# Sequence changes in a minibinder against a DinB family protein

The target was a DinB family protein from the Bacteroidota/Chlorobiota group.

Target sequence: MFKINSWFLLSAVLFVTSAGLAEQPIFVKEFLGQADFVKSRLLQLAEAMPEDKYNWTPGEGVRTVGEVYMHAAESNYYMLSLIKGEKDYTEPPVSKSDKKTALESLEKSFDNLKETAAKFTDEDLNREIDAFGMKFTVRNFMVTILNHLHEHLGQSIAYARMNGVTPPWSKKGE

Starting binder sequence: SFNPNKPVSEQEVLQYLRETIAVLMQVLATEAQIRKLPPGGDEHDKLFDKLAALKAKAIKMGFTLKAMVDKLNEQLDAQ

Here is the predicted structure of the unmutated complex.
Amino acid sequence: MFKINSWFLLSAVLFVTSAGLAEQPIFVKEFLGQADFVKSRLLQLAEAMPEDKYNWTPGEGVRTVGEVYMHAAESNYYMLSLIKGEKDYTEPPVSKSDKKTALESLEKSFDNLKETAAKFTDEDLNREIDAFGMKFTVRNFMVTILNHLHEHLGQSIAYARMNGVTPPWSKKGE
Amino acid sequence: SFNPNKPVSEQEVLQYLRETIAVLMQVLATEAQIRKLPPGGDEHDKLFDKLAALKAKAIKMGFTLKAMVDKLNEQLDAQ
């Protein structure tokens, strides 16, 4: 009669239940919700802006409509590179900022931001990084990412209204 | 439910092992579903809640399975 190793059976169960996906921290869930909010609003504005307004700017030396969207998209990658400690990452110069490129770049960059952030643990969030000559926790730097995105959302709302475009969410009788 | 005051049969242990494996397969399947979804949103959250419940169930079954195996081995040693 073969005896069964009860510790082996328990250890196998504990390994399968611990080796896979961990429960997401509450902060990550909240970050993903806020990232979705700003993603949705930037995409709605980018879609509503006419193609022929994408080169419009309020002044010399100020980013155009398309350049603001491209900057937001590229900054999503750049800010993550700072969390990852990627020393050689350089934000590429904006070479094309037409409507199709901006919509595609926004979508792709936010998907990457969210996929990356969705994997962060509480331990990851407590880790410190160096960015912009200052120290941040990863948690606090993720707040900085959202702040930066909302700065450009505010800018994009103003650009839209200056060009006679009402933000789509304002049309619902709010 | 396992009663440590009653004898356990080899067939009962094997049946509980099969049930434990079935729950572990649900853990793996639920993880696969989560990996296919975009991050965030209600469906993603519901699947994580389901996953947490399945893991808790599997862990409890793992400890019960251990106790049943220990009882069976004790019974075999007494013969």
């Amino acid at each position: 009669m073969f005896k069964i190793n009860s510790w082996f059976l328990l250890s196998a169960v504990l390994f399968v239940t611990s080796a896979g996906l961990a429960e997401q921290p509450i902060f990550v869930k909240e970050f993903l919700g806020q990232a979705d909010f700003v993603k949705s609003r930037l995409l709605q504005l980018a879609e509503a802006m006419p193609e022929d307004k994408y080169n419009w700017t309020p002044g010399e030396g100020v980013r155009t409509v398309g350049e603001v969207y491209m900057h937001a998209a590229e900054s999503n990658y750049y800010m993550l590179s700072l969390i990852k400690g990627e020393k050689d990452y350089t934000e590429p110069p904006v070479s094309k900022s037409d409507k199709k490129t901006a919509l595609e770049s926004l979508e792709k960059s936010f998907d990457n931001l969210k996929e990356t952030a969705a994997k962060f643990t509480d331990e990851d969030l407590n880790r410190e990084i160096d960015a912009f000559g200052m120290k941040f926790t990863v948690r606090n730097f993720m707040v900085t990412i959202l702040n930066h995105l909302h700065e450009h959302l505010g800018q994009s709302i103003a650009y839209a209204r200056m060009n006679g475009v009402t933000p789509p969410w304002s049309k619902k009788g709010e | 439910s396992f009663n440590p005051n009653k004898p356990v049969s080899e067939q009962e242990v094997l049946q509980y092992l099969r049930e434990t494996i079935a729950v572990l397969m649900q853990v793996l399947a639920t993880e696969a579903q989560i990996r296919k979804l975009p991050p965030g949103g209600d469906e993603h959250d519901k699947l994580f809640d389901k996953l947490a419940a399945l893991k808790a169930k599997a862990i409890k079954m793992g400890f019960t399975l251990k106790a049943m195996v220990d009882k069976l081995n004790e019974q075999l040693d007494a013969q």

All structures were computed rather than measured, as was each effect, which came from comparing modelled interfaces.

## 1. Mutant G41S+D45N+F48R+K55R

Binder loop residue G41 had no stable contact. In helix 2, D45 grazed target K29, F48 rested on target L21, and K55 lay against target T17 and hydrogen-bonded to the T17 and L21 backbone. Incorporating these changes was predicted to boost affinity, and the mutant became the parent sequence.

R48 formed a salt bridge with target D124, R55 lay along target T17, A19 and G20, and S41 and N45 brushed target K84 and K119, respectively. Binder R35 and P38 gained contacts while E31 lost some. The new charge pair plausibly helped, although no change was tested alone here.

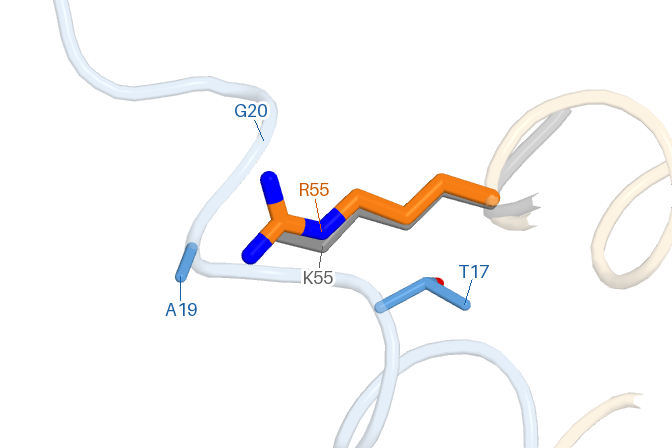
K55R beside target T17, A19 and G20, with the old binder laid onto the new pose (old side chain gray, new orange, target residues blue). Here and below, any dashes link polar atoms that lie close in one sampled model; the text counts only contacts that most of the models share.

## 2. Mutant G40A+K66Q+D70E+D77L

Loop residue G40 grazed target K84, T116 and F120. In helix 2, K66 contacted target S6, W7 and L10, D70 hydrogen-bonded to target S6, and D77 paired with target K3. With these changes, predicted binding went down.

A40 met target K84 and F120, and E70 kept the hydrogen bond. However, Q66 lost W7 and the uncharged L77 lost the salt bridge, which may have outweighed the gains.

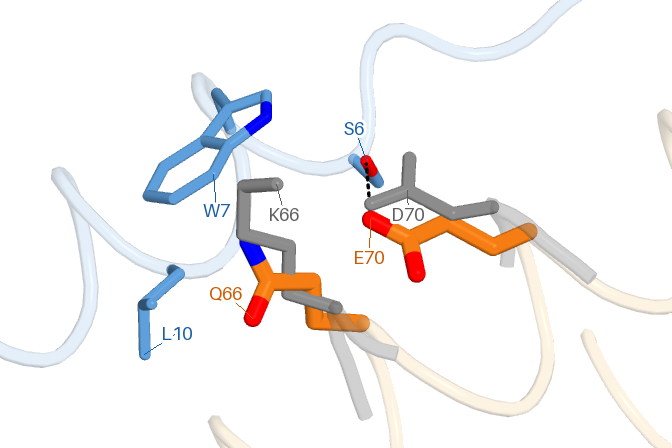
K66Q+D70E beside target S6, W7 and L10.

## 3. Mutant H44Q

H44, in helix 2, made only marginal contact with target D124. Compared with the parent sequence, the mutant was predicted to bind more tightly, and it was carried forward.

Q44 hydrogen-bonded to D124, the carboxylate already engaged by binder R48, while binder P38 lost target G85. The flexible glutamine probably positioned a hydrogen-bond donor better than the histidine ring had.

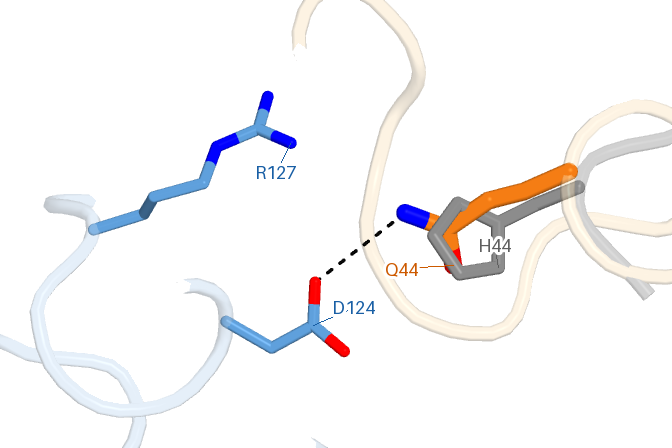
H44Q beside target D124 and R127.

## 4. Mutant A58L+I59Q

In helix 2, A58 grazed target V13 and T17, and I59 rested on target L14 and T17. Once both changes were made, binding was expected to decrease relative to the parent sequence.

L58 reached target V13, V16 and T17, but binder L24 and L28 lost V13 and V16, respectively, and Q59 kept only L14. The leucine may have displaced existing packing, and a polar amide probably suited this greasy surface poorly.

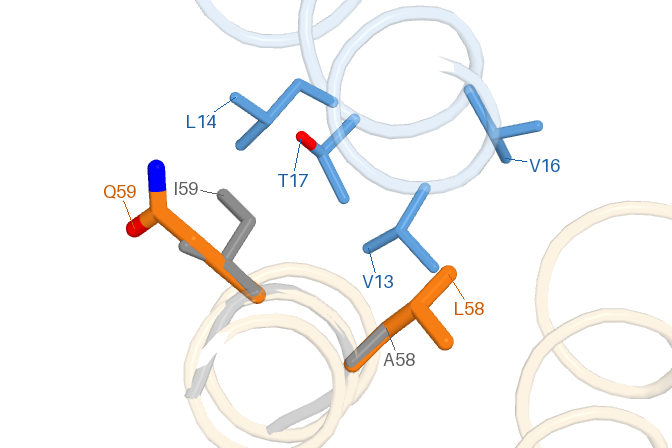
A58L+I59Q beside target V13, L14, V16 and T17.

## 5. Mutant T20V+E31I

In helix 1, T20 lightly touched target V13, and E31 brushed target V16 and A19. Carrying T20V+E31I, the binder was predicted to bind about as well as the parent sequence, which was retained.

V20 settled against target V13 and I31 against target A19. Binder R35 gained a salt bridge with target E123, and R55 traded packing on target A19 and G20 for hydrogen bonds to the T17 and A19 backbone. These contacts did not explain the lack of improvement.

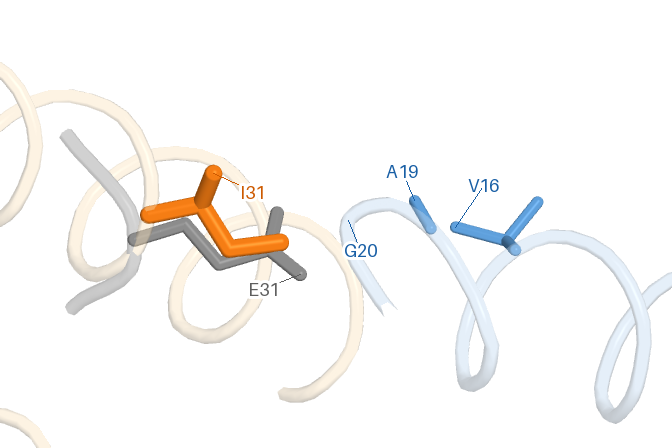
E31I beside target V16, A19 and G20.

## 6. Mutant L17N+N45R+R55T+K66F

Binder L17, in helix 1, grazed target L9, and N45 grazed target K119. R55 lay along target T17, A19 and G20, and K66 along target S6, W7 and L10. Incorporating these changes was predicted to reduce affinity sharply.

The complex could not be modelled reliably, so new contacts were unknown. Arginine near target K119 may have been repelled, but any of the changes could have contributed.

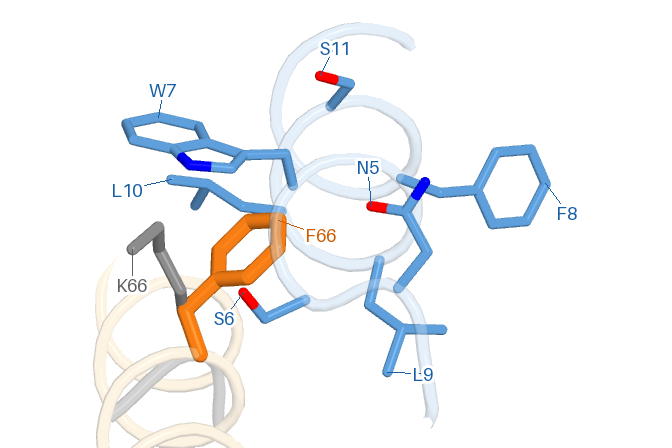
K66F near target S6, W7 and L10, with the mutant laid onto the earlier design's pose.

## 7. Mutant L37A+L65Q

The backbone of loop residue L37 hydrogen-bonded to target R127, and L65, in helix 2, rested on target L9. Modelled binding fell with this pair of changes.

A37 kept the backbone bond and Q65 still met L9. Binder K36 gained a backbone bond to R127, and R55 exchanged target A19 and G20 for a bond to the T17 backbone. Placing a polar side chain against a leucine was one plausible cost.

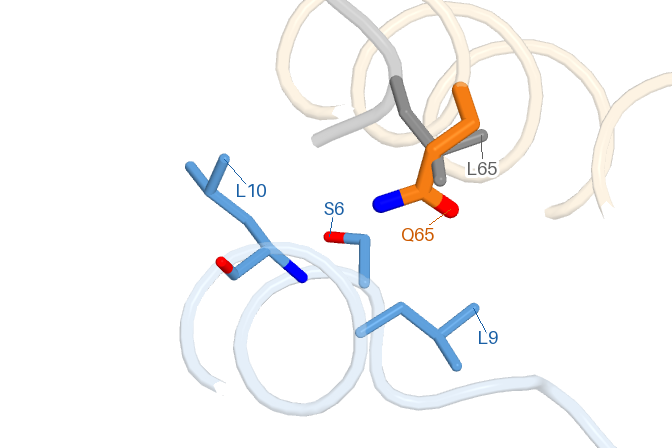
L65Q beside target S6, L9 and L10.

## 8. Mutant N45W

N45, early in helix 2, only skimmed target K119. Against the parent sequence, the mutant was predicted to bind far more weakly.

W45 pressed against target T116 and K119, so added contact did not translate into a better design. The large ring may have disturbed the fit beside binder Q44 and R48.

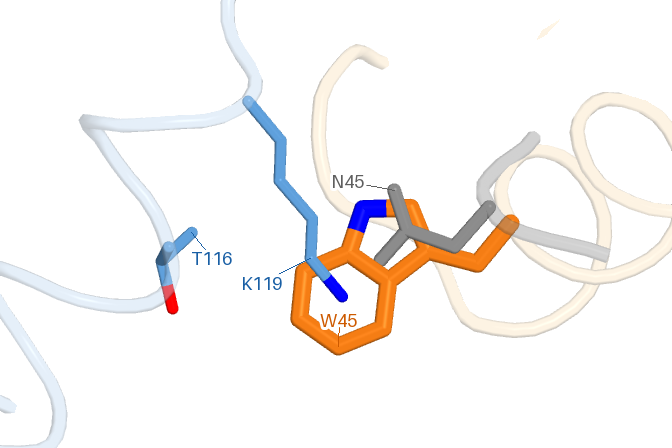
N45W beside target T116 and K119.

## 9. Mutant V13P+N45L

Binder V13, in helix 1, had no lasting target contact, and N45 grazed target K119. With both replaced, binding was expected to fall far below that of the parent sequence.

P13 made no stable contact, and L45 met target T116 and K119. Binder E31 and I34 gained target L21, while R55 lost target A19 and G20. Proline may have strained the helix, and leucine may have shared the drawback of tryptophan at position 45.

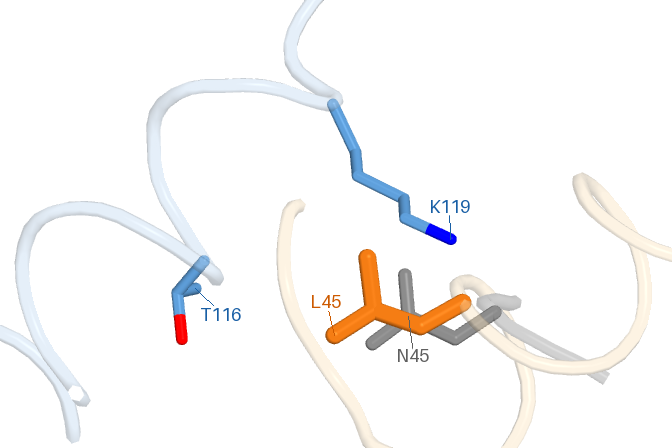
N45L beside target T116 and K119.

## 10. Mutant S41N+R55T+F63W+D70V

Loop residue S41 brushed target K84. In helix 2, R55 spanned target T17, A19 and G20, F63 rested on target L10, and D70 hydrogen-bonded to target S6. Carrying these changes, the binder was predicted to bind less well than the parent sequence.

N41 and W63 kept the same partners, and binder I59 gained target L21. The shorter T55 met target T17 and L21 but lost A19 and G20, and the nonpolar V70 could not bond to S6. Either loss might have mattered.

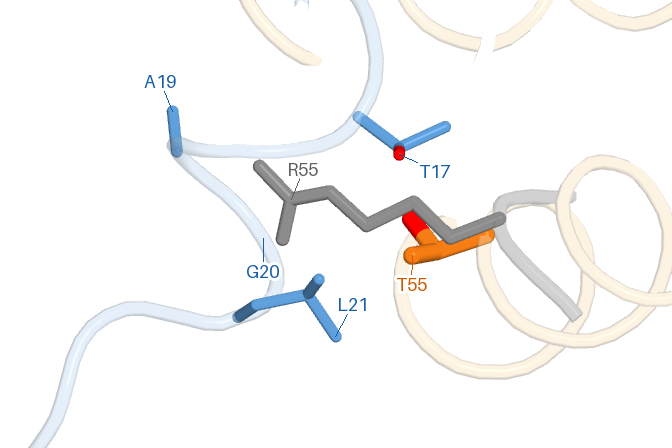
R55T beside target T17, A19, G20 and L21.

## 11. Mutant R48M+I59T

In helix 2, R48 formed the salt bridge with target D124, and I59 contacted target L14 and T17. Incorporating R48M+I59T lowered predicted affinity greatly.

M48 had no stable partner, the smaller T59 hardly reached L14 and T17, and binder D42 came near the like-charged target E86. Losing both a charge pair and hydrophobic packing probably outweighed new backbone hydrogen bonds involving binder K36 and R55.

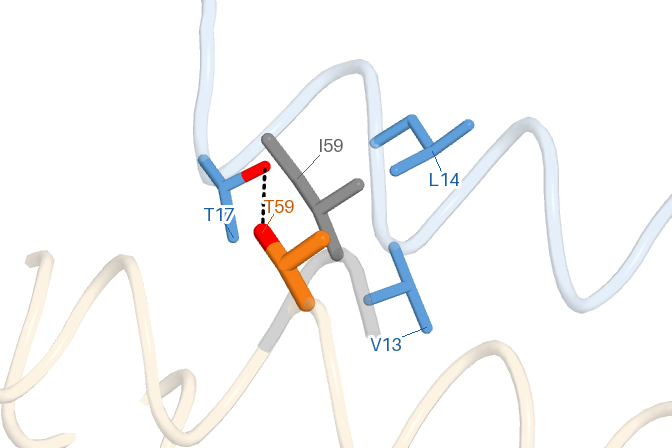
I59T beside target V13, L14 and T17.

## 12. Mutant P39L+I59V+V69Y+D70H

Loop residue P39 sat against target F120, D124 and R127. In helix 2, I59 contacted target L14 and T17, V69 contacted target I4 and S6, and D70 hydrogen-bonded to S6. With these changes, predicted binding dropped steeply.

No dependable binding mode emerged. Removing the rigid proline may have loosened the loop, but its effect could not be separated from the others.

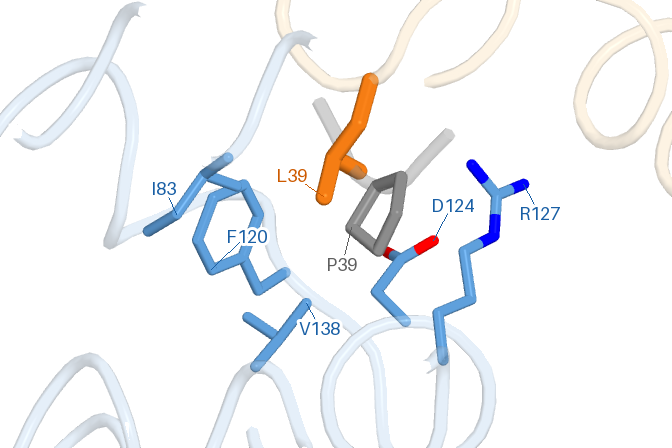
P39L beside target F120, D124 and R127.

## 13. Mutant R35Q+A58I+F63Y+L76V

R35, in helix 1, lay against target E123 and bonded through its backbone to target R127. In helix 2, A58 grazed target V13 and T17, F63 met target L10, and L76 met target M1. Relative to the parent sequence, the mutant was predicted to bind much more weakly.

Q35 kept the backbone bond but lost E123, I58 rested on T17, and Y63 and V76 kept their partners. Binder L24 lost target V13, and R55 shifted toward target L21. Crowding at position 58 and the loss of a positive charge near E123 were possible causes.

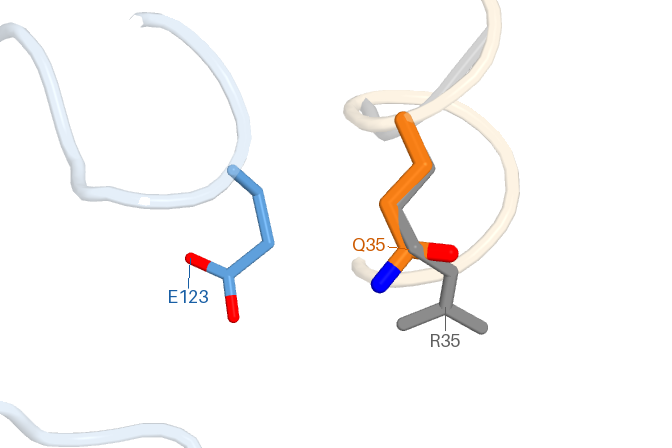
R35Q beside target E123.

## 14. Mutant E31I+L47A

E31, in helix 1, brushed target V16 and A19, while L47, in helix 2, had no stable target contact. Once both changes were included, binding was expected to increase, and the mutant became the parent sequence.

I31 rested on target A19, and binder T20 gained target V13. R55 exchanged packing on target A19 and G20 for bonds to the T17 and A19 backbone. Isoleucine plausibly suited this nonpolar patch, but E31I had given no gain alongside T20V. A47 still lacked a target contact, so any contribution was presumably indirect.

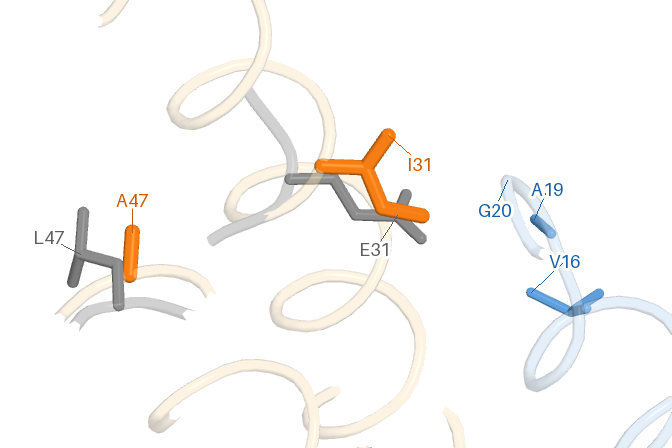
E31I+L47A, with target V16, A19 and G20.

## 15. Mutant A58D+I59V

In helix 2, A58 now rested on target T17, and I59 on target L14 and T17. Carrying A58D+I59V, the binder was predicted to bind worse than the parent sequence.

D58 hydrogen-bonded to T17, while V59 kept only L14. The new bond may not have repaid the cost of shortening the isoleucine and placing a charge against a largely hydrophobic helix.

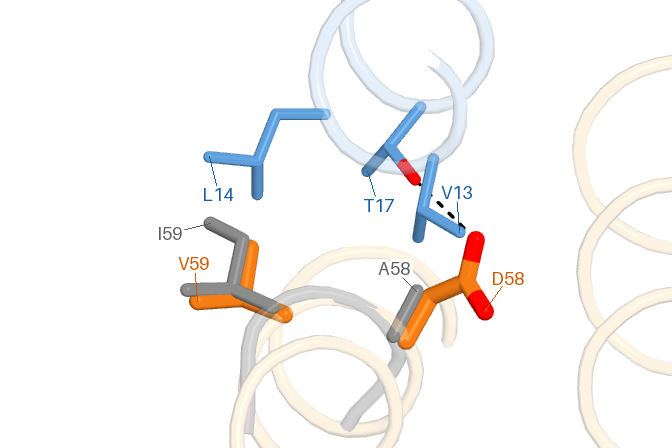
A58D+I59V beside target V13, L14 and T17.

## 16. Mutant N45H

Binder N45 lay just within reach of target K119. Incorporating N45H was predicted to reduce affinity severely.

H45 likewise only grazed K119, so the contacts did not explain the result. Together with the tryptophan, leucine and arginine mutants, it suggested that this position tolerated little bulk beyond asparagine.

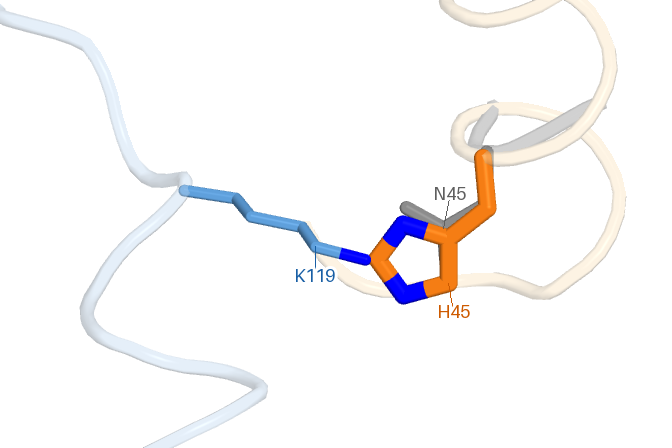
N45H beside target K119.

## 17. Mutant R48F

Binder R48 paired with target D124, and this change restored the starting phenylalanine. Predicted binding went down sharply.

F48 found no stable partner. Binder I31 also lost target A19, and binder R35 and L37 lost their backbone bonds to target R127. This single change isolated the value of the arginine, whose salt bridge probably held the neighboring contacts in place.

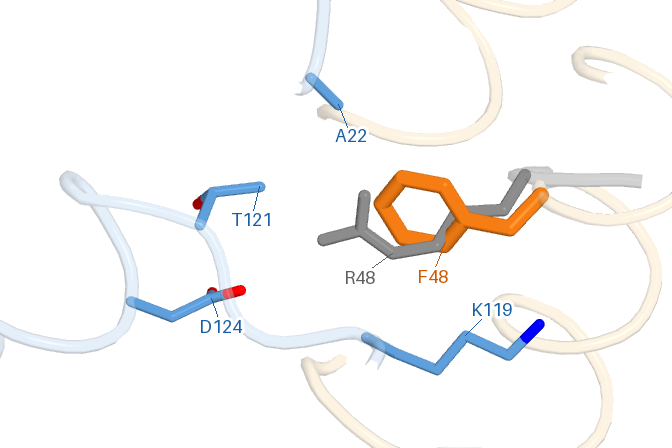
R48F beside target A22, K119, T121 and D124.

## 18. Mutant L37D+P38N+P39S+S41D

In the binder loop, the L37 backbone bonded to target R127, P38 rested on target K84, P39 contacted target F120, D124 and R127, and S41 brushed K84. Set against the parent sequence, the mutant was predicted to bind far more weakly.

Its placement on the target was too uncertain to assign contacts. Replacing both prolines probably made the loop more flexible, and the added aspartates may have been unfavorable near acidic target residues.

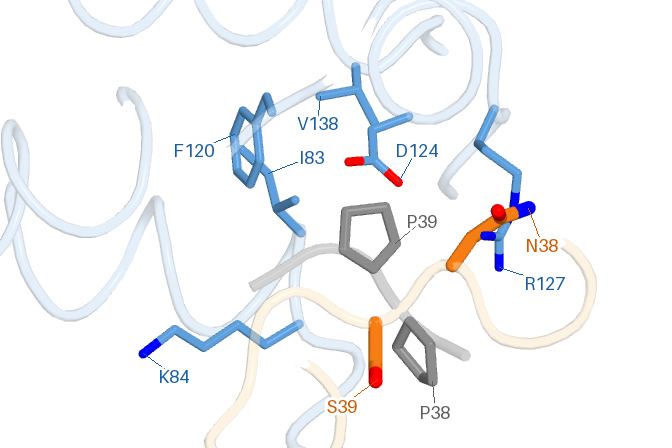
P38N+P39S near target K84, F120, D124 and R127, with the mutant laid onto the earlier design's pose.

## Final design and target preferences

The best design was mutant 14, carrying E31I+G41S+H44Q+D45N+L47A+F48R+K55R. Its interface was modelled confidently, and it was predicted to bind far better than the starting binder.

Final binder sequence: SFNPNKPVSEQEVLQYLRETIAVLMQVLATIAQIRKLPPGSDEQNKARDKLAALRAKAIKMGFTLKAMVDKLNEQLDAQ

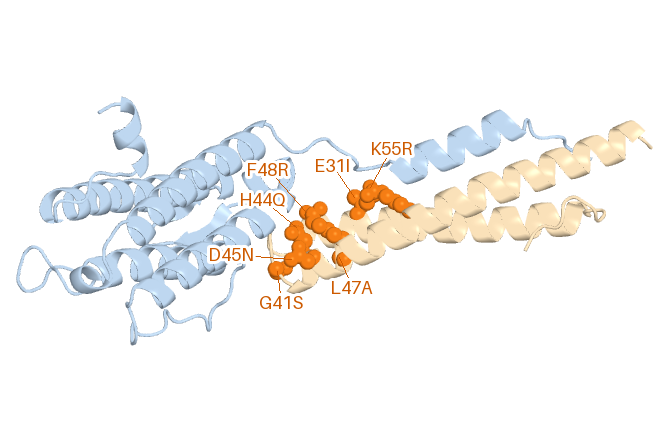
The whole final complex, with the target pale blue, the binder pale orange and side chains that differed from the start as orange spheres.

The predictions most clearly favored a positive charge and a hydrogen-bond donor facing target D124, supplied by binder R48 and Q44, and the small, polar asparagine at binder position 45. Single changes supported each of these.

Evidence elsewhere came from combined changes and the final contacts. It favored nonpolar binder residues (L24, L28, I31, I59, F63 and L65) along target L9 to A19, a small A58, and the long R55 reaching the target T17 and A19 backbone. It also favored keeping binder P38 and P39 against target K84 and F120, K66 against target W7, and the acidic D70 and D77 opposite target S6 and K3.

The predictions disfavored uncharged residues at binder position 48, added bulk at 45 or 58, shorter or polar residues at 59, and removal of the loop prolines, even where a replacement made new contacts.